The target was the probable septum site-determining protein MinC from Fusobacterium.

Target sequence: MKDVVTLKVKRDRLKIYLDPEADFFQIKQNLLDKITEVKNFVGKVKTAVEFAERNISDEEEDELLNLIRENSEMEITYVFSNGETDPKMKAVLNSLKGEGKVKFYKGILRSGSLLEYDGSIIIFGDVNPGGIVKAGDSVIVLGHLNGTVYAGTESGKDAFIGALYMNPIQIKIGEYIARNPNPQMENNKKSKKDSKFEIAYVNGENIFIENYNKDMLEVMLENDS

Starting minibinder sequence: DDEEEIEEILVEIVEDGIENAIEAIERAGSGLSRRRIRSILRRAVLFALIEFALVELSEDEDEEVVEERIEEVAEELEEILEKLERKRR

Modelled complex:
């Protein structure tokens, strides 16, 4: 058996991978088989379609689209060609170009040290007491955060601070400040394997620190205004 | 081969995060400032990076090995962000 067509169902589109080396007749036959199998699980659905991996002509594209239309109840709303980015996503990526910068830092930021960057910073290591991080946007510490972080010096209250072990002396997001009254107690509770990643963010006029989870990501996006 | 698989997983996570951000922008309508739009998008991308890093850290491996893999992931993410920026036509 030779699969020359692979279907991946994503939230906003049906991705159809086409073997660039296979004969086009084989592509059509395998697509038909795959669409026929899927039609039992998919009723009337509006979806975008993306053809990937293989460069196909306009005529070949029309043939494949007709196969899908004739052998399913799917309503095709938009067609992407080989790696084409959604125009809305392209506009989004362009808006990130000037201020979507991320700096990666590996090591321990010791007392008396300052790490400063006008975008976001991801630290693979620890920030010790007396270490200071200043970021134009967000800061992510993949280790122990025991020092001081100033996030959002450019982006303001929309920035966040994440840490594997959140026990800072002080954090500031935009103009909002939080101090830890008892930093020593928190340092000794958990190993790295038992700790959950925590996110500090601004909601209203206060900084909140909560455990990260997938639902938290969506809640934070919805709560922004 | 392993690098290609990791790169593909990262691309899917980042694309999903960006699409969620686009949907949030569309639900909010046309009133969002450019600054807020950038904030939503950066947050989605950074959370995708956090999600990937947390998956790597949840495996039962030596801490030093996990740190080396995360450094490798960080290099891959920089390349992916550049590819997404160049992916226009």
């Amino acid at each position: 058996m030779k699969d020359v067509v692979t279907l991946k169902v994503k939230r906003d589109r049906l991705k159809i991978y086409l073997d660039p080396e296979a004969d086009f007749f084989q592509i059509k036959q395998n697509l038909l088989d795959k669409i026929t199998e899927v039609k039992n699980f998919v009723g009337k659905v509006k979806t975008a379609v993306e053809f990937a991996e293989r460069n196909i002509s306009d005529e070949e594209e029309d043939e494949l689209l007709n196969l899908i239309r004739e052998n399913s109840e799917m309503e095709i709303t938009y067609v992407f060609s080989n790696g084409e980015t959604d125009p809305k996503m392209k506009a989004v990526l362009n808006s990130l170009k000037g201020e979507g910068k991320v700096k990666f830092y590996k090591g321990i930021l010791r007392s008396g040290s300052l790490l400063e960057y006008d975008g976001s910073i991801i630290i693979f290591g620890d920030v010790n007491p007396g270490g200071i991080v200043k970021a134009g946007d967000s800061v992510i510490v993949l280790g122990h955060l025991n020092g001081t972080v100033y996030a959002g010096t450019e982006s303001g209250k929309d920035a966040f601070i994440g840490a594997l072990y959140m026990n800072p002396i002080q954090i500031k997001i935009g103009e909002y400040i939080a101090r830890n009254p008892n930093p020593q107690m928190e340092n000794n509770k958990k190993s790295k394997k038992d700790s959950k990643f925590e996110i500090a963010y601004v909601n209203g006029e206060n900084i909140f620190i909560e455990n990260y989870n997938k639902d938290m990501l969506e809640v934070m996006l919805e709560n922004d205004s | 081969d392993d690098e290609e698989e990791i790169e593909e997983i990262l691309v899917e996570i980042v694309e999903d995060g960006i699409e969620n951000a686009i949907e949030a922008i569309e639900r909010a309508g046309s009133g969002l400032s450019r600054r807020r739009i950038r904030s939503i998008l950066r947050r989605a991308v950074l959370f995708a990076l956090i999600e990937f890093a947390l998956v790597e850290l949840s495996e039962d491996e030596d801490e030093e090995v996990v740190e080396e893999r995360i450094e490798e992931v960080a290099e891959e993410l920089e390349e992916i962000l550049e590819k997404l920026e160049r992916k226009r036509r």

Nothing here was measured; every structure and outcome is a computed prediction.

With glutamate 51 changed to aspartate and glutamate 78 to asparagine, the binder was predicted to associate more readily than the starting design, which had no reliable placement on MinC. Asp51, in helix 2, hydrogen-bonded to target Tyr212 and lay against it, while Asn78, in helix 3, grazed target Val102. Either mutation could have helped, and both were kept.

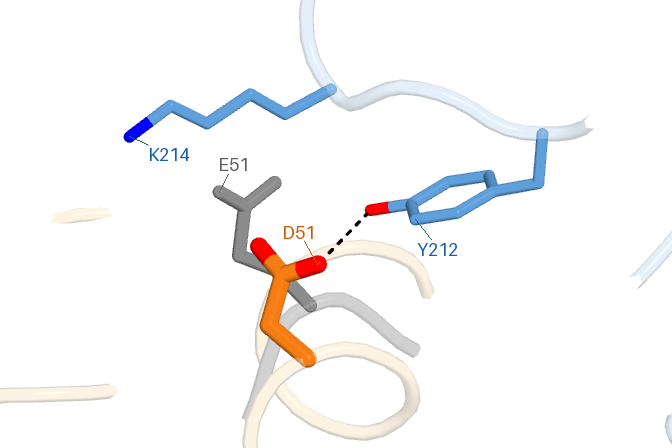
Glutamate 51 to aspartate beside target Tyr212 and Lys214, with the old side chain gray, the new one orange and target residues blue. Each close-up shows one of several predicted models, with close polar atoms joined by dashes; only those that persist from model to model count as bonds in the text.

Glutamate 23 to arginine with isoleucine 25 to leucine was probably neutral for predicted binding. Glu23 had sat near the like charge of target Glu218, but removing it brought no evident net gain. Neither new helix 1 residue made a lasting contact, and neither was kept.

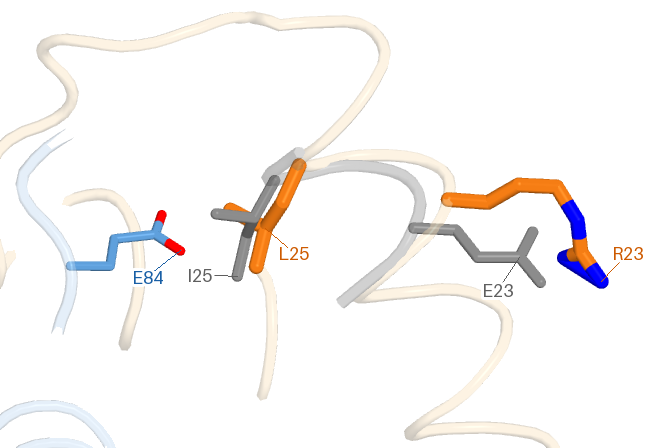
Glutamate 23 to arginine and isoleucine 25 to leucine, with target Glu84.

Arginine 43 to leucine amounted to a large downgrade in predicted binding and was discarded. The arginine, in helix 2, had rested on target Phe160 and Met220. Although leucine might seem suited to such nonpolar neighbors, the binder lost its defined placement, suggesting that arginine's reach or charge mattered.

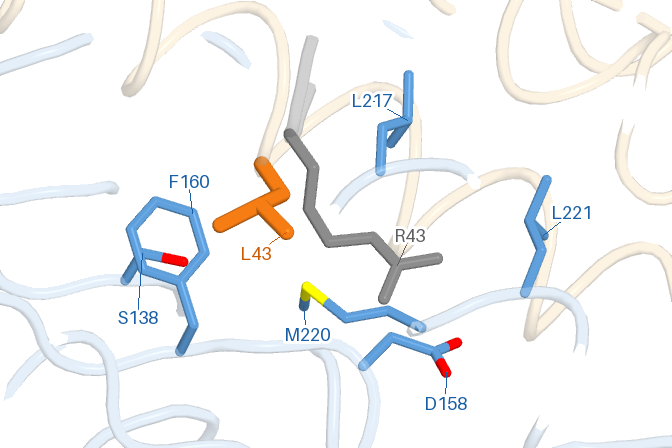
Arginine 43 to leucine among target Asp158, Phe160, Leu217 and Met220.

Judged against the best design so far, glutamate 71 to glutamine with glutamate 79 to arginine gave a firmer predicted hold. Neither helix 3 glutamate had engaged the target steadily. Gln71 now lay on target Phe104, perhaps because a neutral amide suits an aromatic surface better than a carboxylate does. Arg79 remained free, and binder Leu81 reached target Lys101. Both mutations were carried forward.

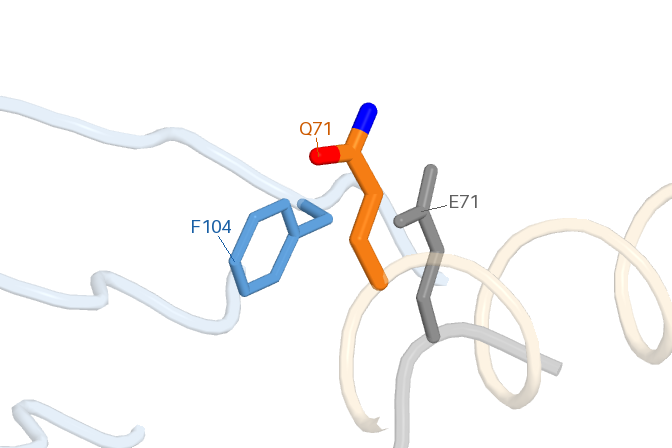
Glutamate 71 to glutamine beside target Phe104.

When isoleucine 40 to lysine and alanine 53 to leucine were introduced, the modelled complex was far weaker and had no dependable arrangement. Ile40 had nestled against target Leu217 and Leu221, and Ala53 against target Leu142. A charge among leucines, crowding at position 53, or both may have been responsible. The pair was dropped.

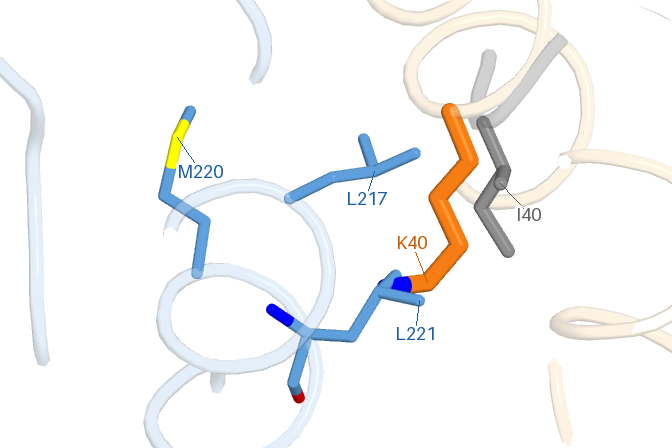
Isoleucine 40 to lysine with target Leu217, Met220 and Leu221.

The next design combined glutamate 26 to lysine, arginine 36 to phenylalanine and glutamate 67 to alanine. Predicted affinity improved, and all three were kept. Position 36 traded salt bridges with target Asp158 and Asp224 for a ring lying against Leu221 and Asp224. Ala67 gave up a salt bridge to target Lys106 but still touched that residue and Phe124. Lys26 stayed off the interface, and binder Glu85 gained a hydrogen bond to the backbone of target Gly98. Nonpolar fit may have outweighed the lost charge pairs, though no mutation could be credited alone.

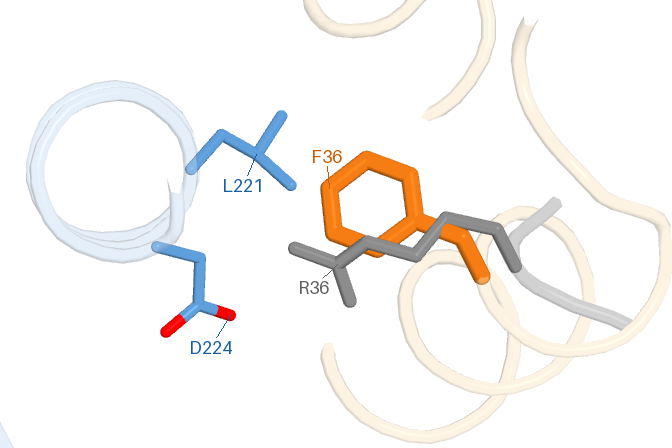
Arginine 36 to phenylalanine with target Leu221 and Asp224.

A design carrying glutamate 64 to aspartate and alanine 74 to histidine was predicted to associate far less readily and was set aside. Asp64 formed a salt bridge with target Lys106, which Glu64 had only brushed, and His74 added target Phe104 to alanine's contact with Val102. However, the binder shifted, its Arg35 and Arg43 lost contacts with target Asp158, and its Val14 left target Met89. The bulkier histidine may have displaced it.

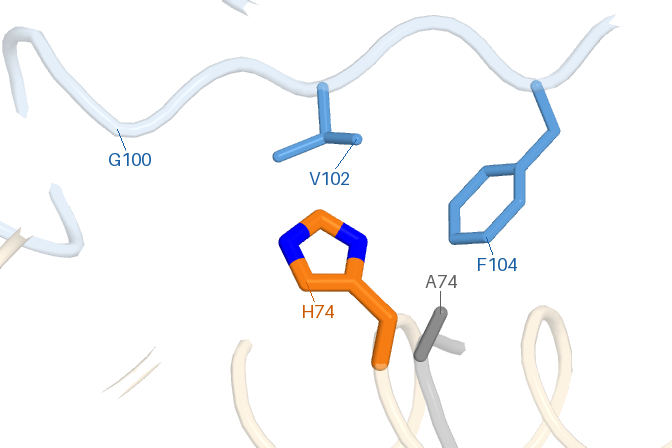
Alanine 74 to histidine with target Gly100, Val102 and Phe104.

Valine 66 to isoleucine with alanine 74 to histidine probably made a much worse binder, by prediction, and neither was retained. Val66 had touched target Phe124 and Ala74 target Val102; with both enlarged, the binder could not be placed reliably. This again suggested little room at position 74, although the histidine was not tested alone.

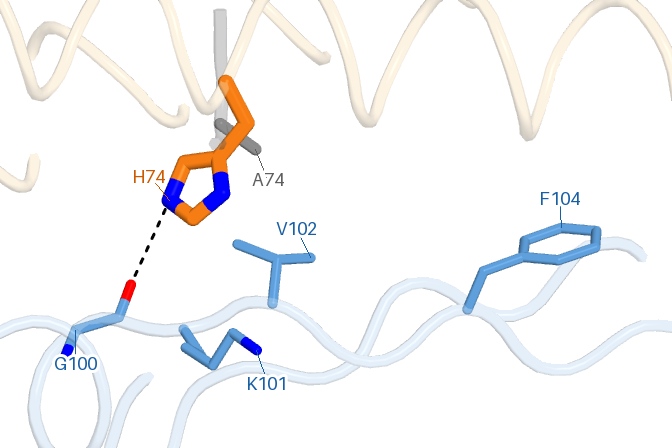
Alanine 74 to histidine with target Gly100, Lys101, Val102 and Phe104.

Glutamate 19 to aspartate with leucine 54 to asparagine was a severe downgrade in predicted binding, left no settled placement, and was rejected. Glu19 had no stable partner, whereas Leu54 had leaned on target Phe197 and Tyr212. Putting a polar amide against those rings was the likelier cause.

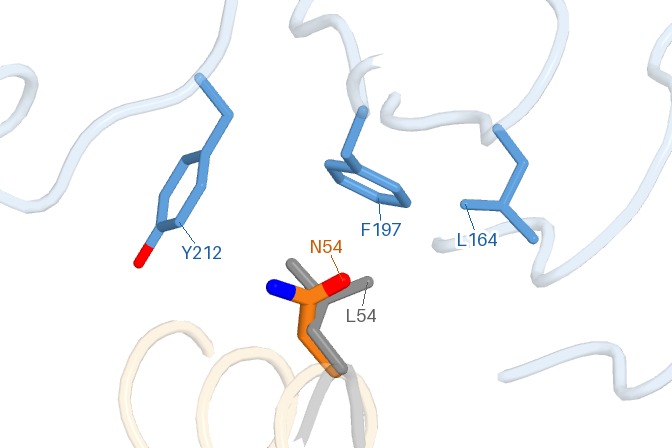
Leucine 54 to asparagine with target Leu164, Phe197 and Tyr212.

Compared with the best design so far, arginine 43 to leucine, glutamate 63 to threonine and glutamate 75 to valine gave a far looser predicted hold and were discarded. By now Arg43 had been hydrogen-bonding to the backbone of target Asp158 and forming salt bridges with Asp158 and Asp224. Leu43 met target Phe160, Leu217 and Met220 but could not replace those polar links, which plausibly explained the loss. Position 63 still touched target Phe124, and position 75 stayed free.

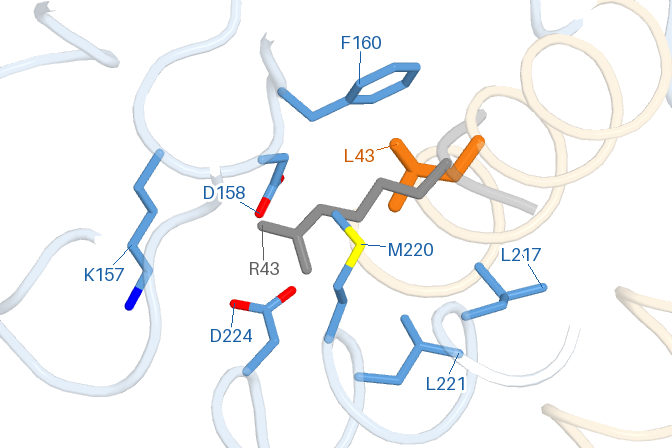
Arginine 43 to leucine among target Asp158, Phe160, Leu217, Met220 and Asp224.

When alanine 67 to phenylalanine, isoleucine 70 to serine and glutamate 82 to alanine were introduced, the predicted complex was much weaker. Phe67 gained target Phe104 and Tyr105, but Ser70 lost isoleucine's contact with target Ile122, and Ala82 lost a salt bridge to target Lys101. The binder moved, drawing its Ala53 and Leu57 off target Leu142, so the added ring apparently could not offset the disruption. None was kept.

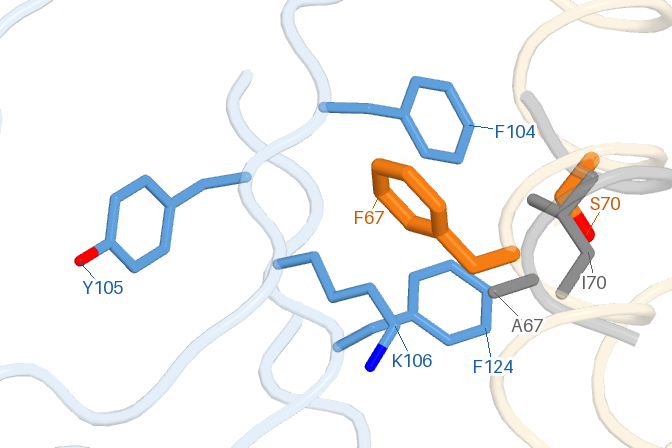
Alanine 67 to phenylalanine and isoleucine 70 to serine with target Phe104, Tyr105, Lys106 and Phe124.

Another design joined leucine 41 to phenylalanine, glutamate 63 to threonine and alanine 67 to phenylalanine. Predicted affinity worsened sharply, and it was dropped. Position 41 exchanged target Val92 for Tyr78, Phe80, Ala91 and Ser95. Thr63 left target Phe124, while Phe67 merely kept alanine's partners. Binder Arg35 and Arg43 lost contacts with target Asp158, hinting that the added bulk strained the fit elsewhere.

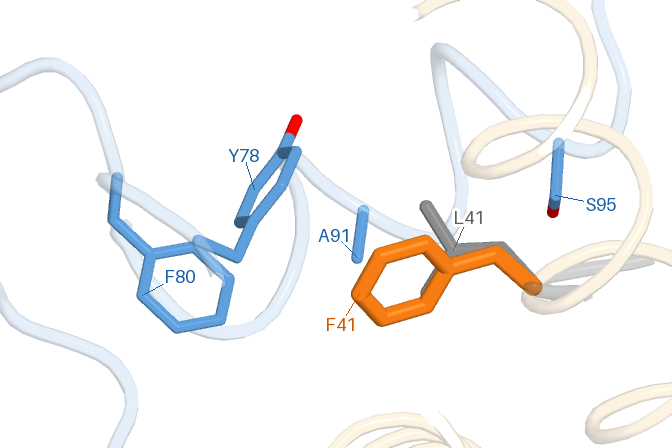
Leucine 41 to phenylalanine with target Tyr78, Phe80, Ala91 and Ser95.

With glutamate 8 changed to arginine and alanine 67 to phenylalanine, the binder was expected to associate less readily and was not adopted. Glu8 had skimmed target Lys10, which might have repelled arginine. Phe67 stayed on target Lys106 and Phe124, but binder Glu63 lost Phe124, possibly through crowding.

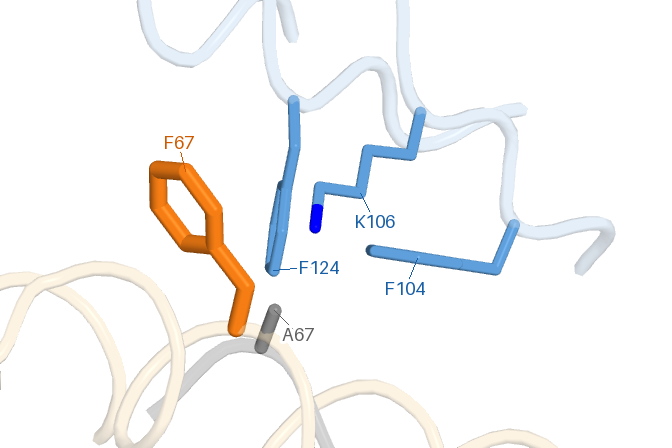
Alanine 67 to phenylalanine with target Phe104, Lys106 and Phe124.

Arginine 43 to histidine with alanine 67 to leucine probably made a far worse binder, as modelled, with no dependable placement. Shorter, mostly neutral histidine was unlikely to reproduce arginine's links to target Asp158 and Asp224, and leucine may have crowded target Lys106 and Phe124. Both were discarded.

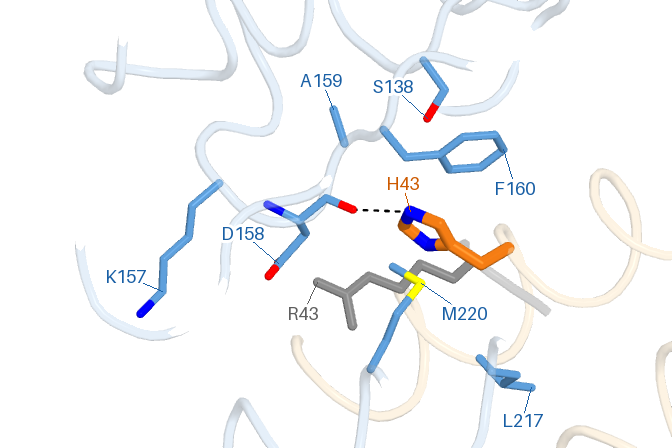
Arginine 43 to histidine among target Asp158, Phe160, Leu217 and Met220.

Leucine 57 to isoleucine was an upgrade in predicted binding and was kept. Both side chains sat against target Phe124 and Leu142, so local contacts did not explain the gain. Elsewhere, binder Glu8 formed a salt bridge with target Lys10, and binder Leu54 left target Tyr212.

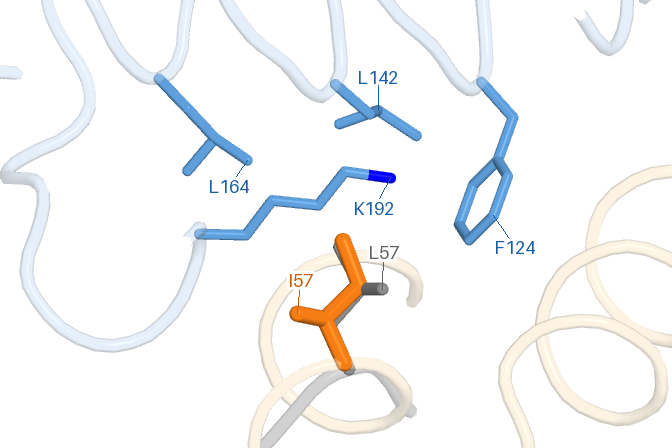
Leucine 57 to isoleucine with target Phe124, Leu142, Leu164 and Lys192.

Against the best design so far, aspartate 60 to glycine, alanine 67 to phenylalanine and glutamate 82 to alanine gave a much looser predicted hold and were rejected. Loop position 60 had no lasting contact either way, Phe67 found no new partner, and Ala82 gave up a faint touch on target Lys101. Binder Glu63, Asn78 and Leu81 lost target Phe124, Lys101 and Gly100, respectively, suggesting that helix 3 was less well seated.

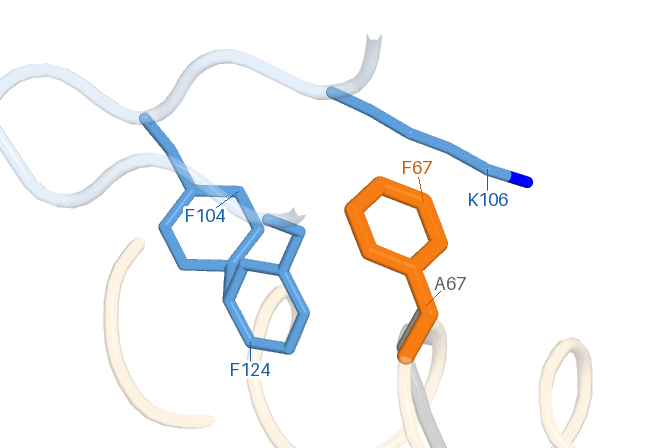
Alanine 67 to phenylalanine beside target Phe104, Lys106 and Phe124.

The best design overall, predicted to bind far better than the start, carried Lys26, Phe36, Asp51, Ile57, Ala67, Gln71, Asn78 and Arg79.

Final sequence: DDEEEIEEILVEIVEDGIENAIEAIKRAGSGLSRRFIRSILRRAVLFALIDFALVEISEDEDEEVVAERIQEVAEELNRILEKLERKRR

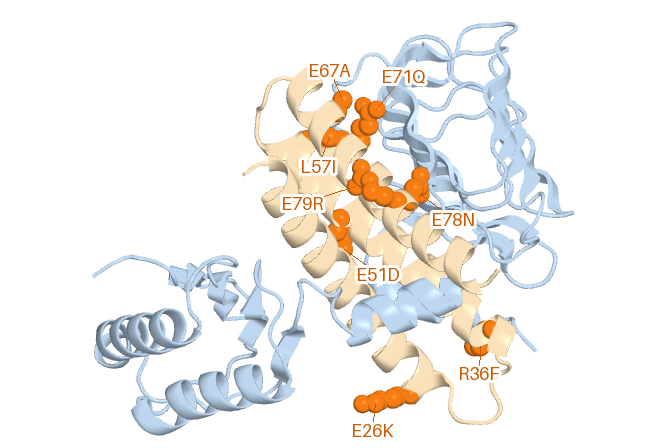
The whole final complex, with the target pale blue, the binder pale orange and side chains differing from the start as orange spheres.

The predictions favored a nonpolar face on binder helix 2: Phe36 and Ile40 against target Leu221, Phe47 and Ile50 against target Phe160 and Tyr212, Leu54 against target Phe197, and Ala53 and Ile57 against target Leu142. Alongside it they favored polar anchors, with arginine at 43 reaching target Asp158 and aspartate at 51 bonding to target Tyr212. Helix 3 did best with Ile70 and neutral Gln71 on target Phe104 and small alanines at 67 and 74, while helix 1 offered acidic residues to target Lys10 and Arg11. The predictions disfavored replacing binder Arg43 and, on the evidence of combined mutations only, charge at 40, polar residues at 54 or 70, and added bulk at 41, 53, 67 or 74.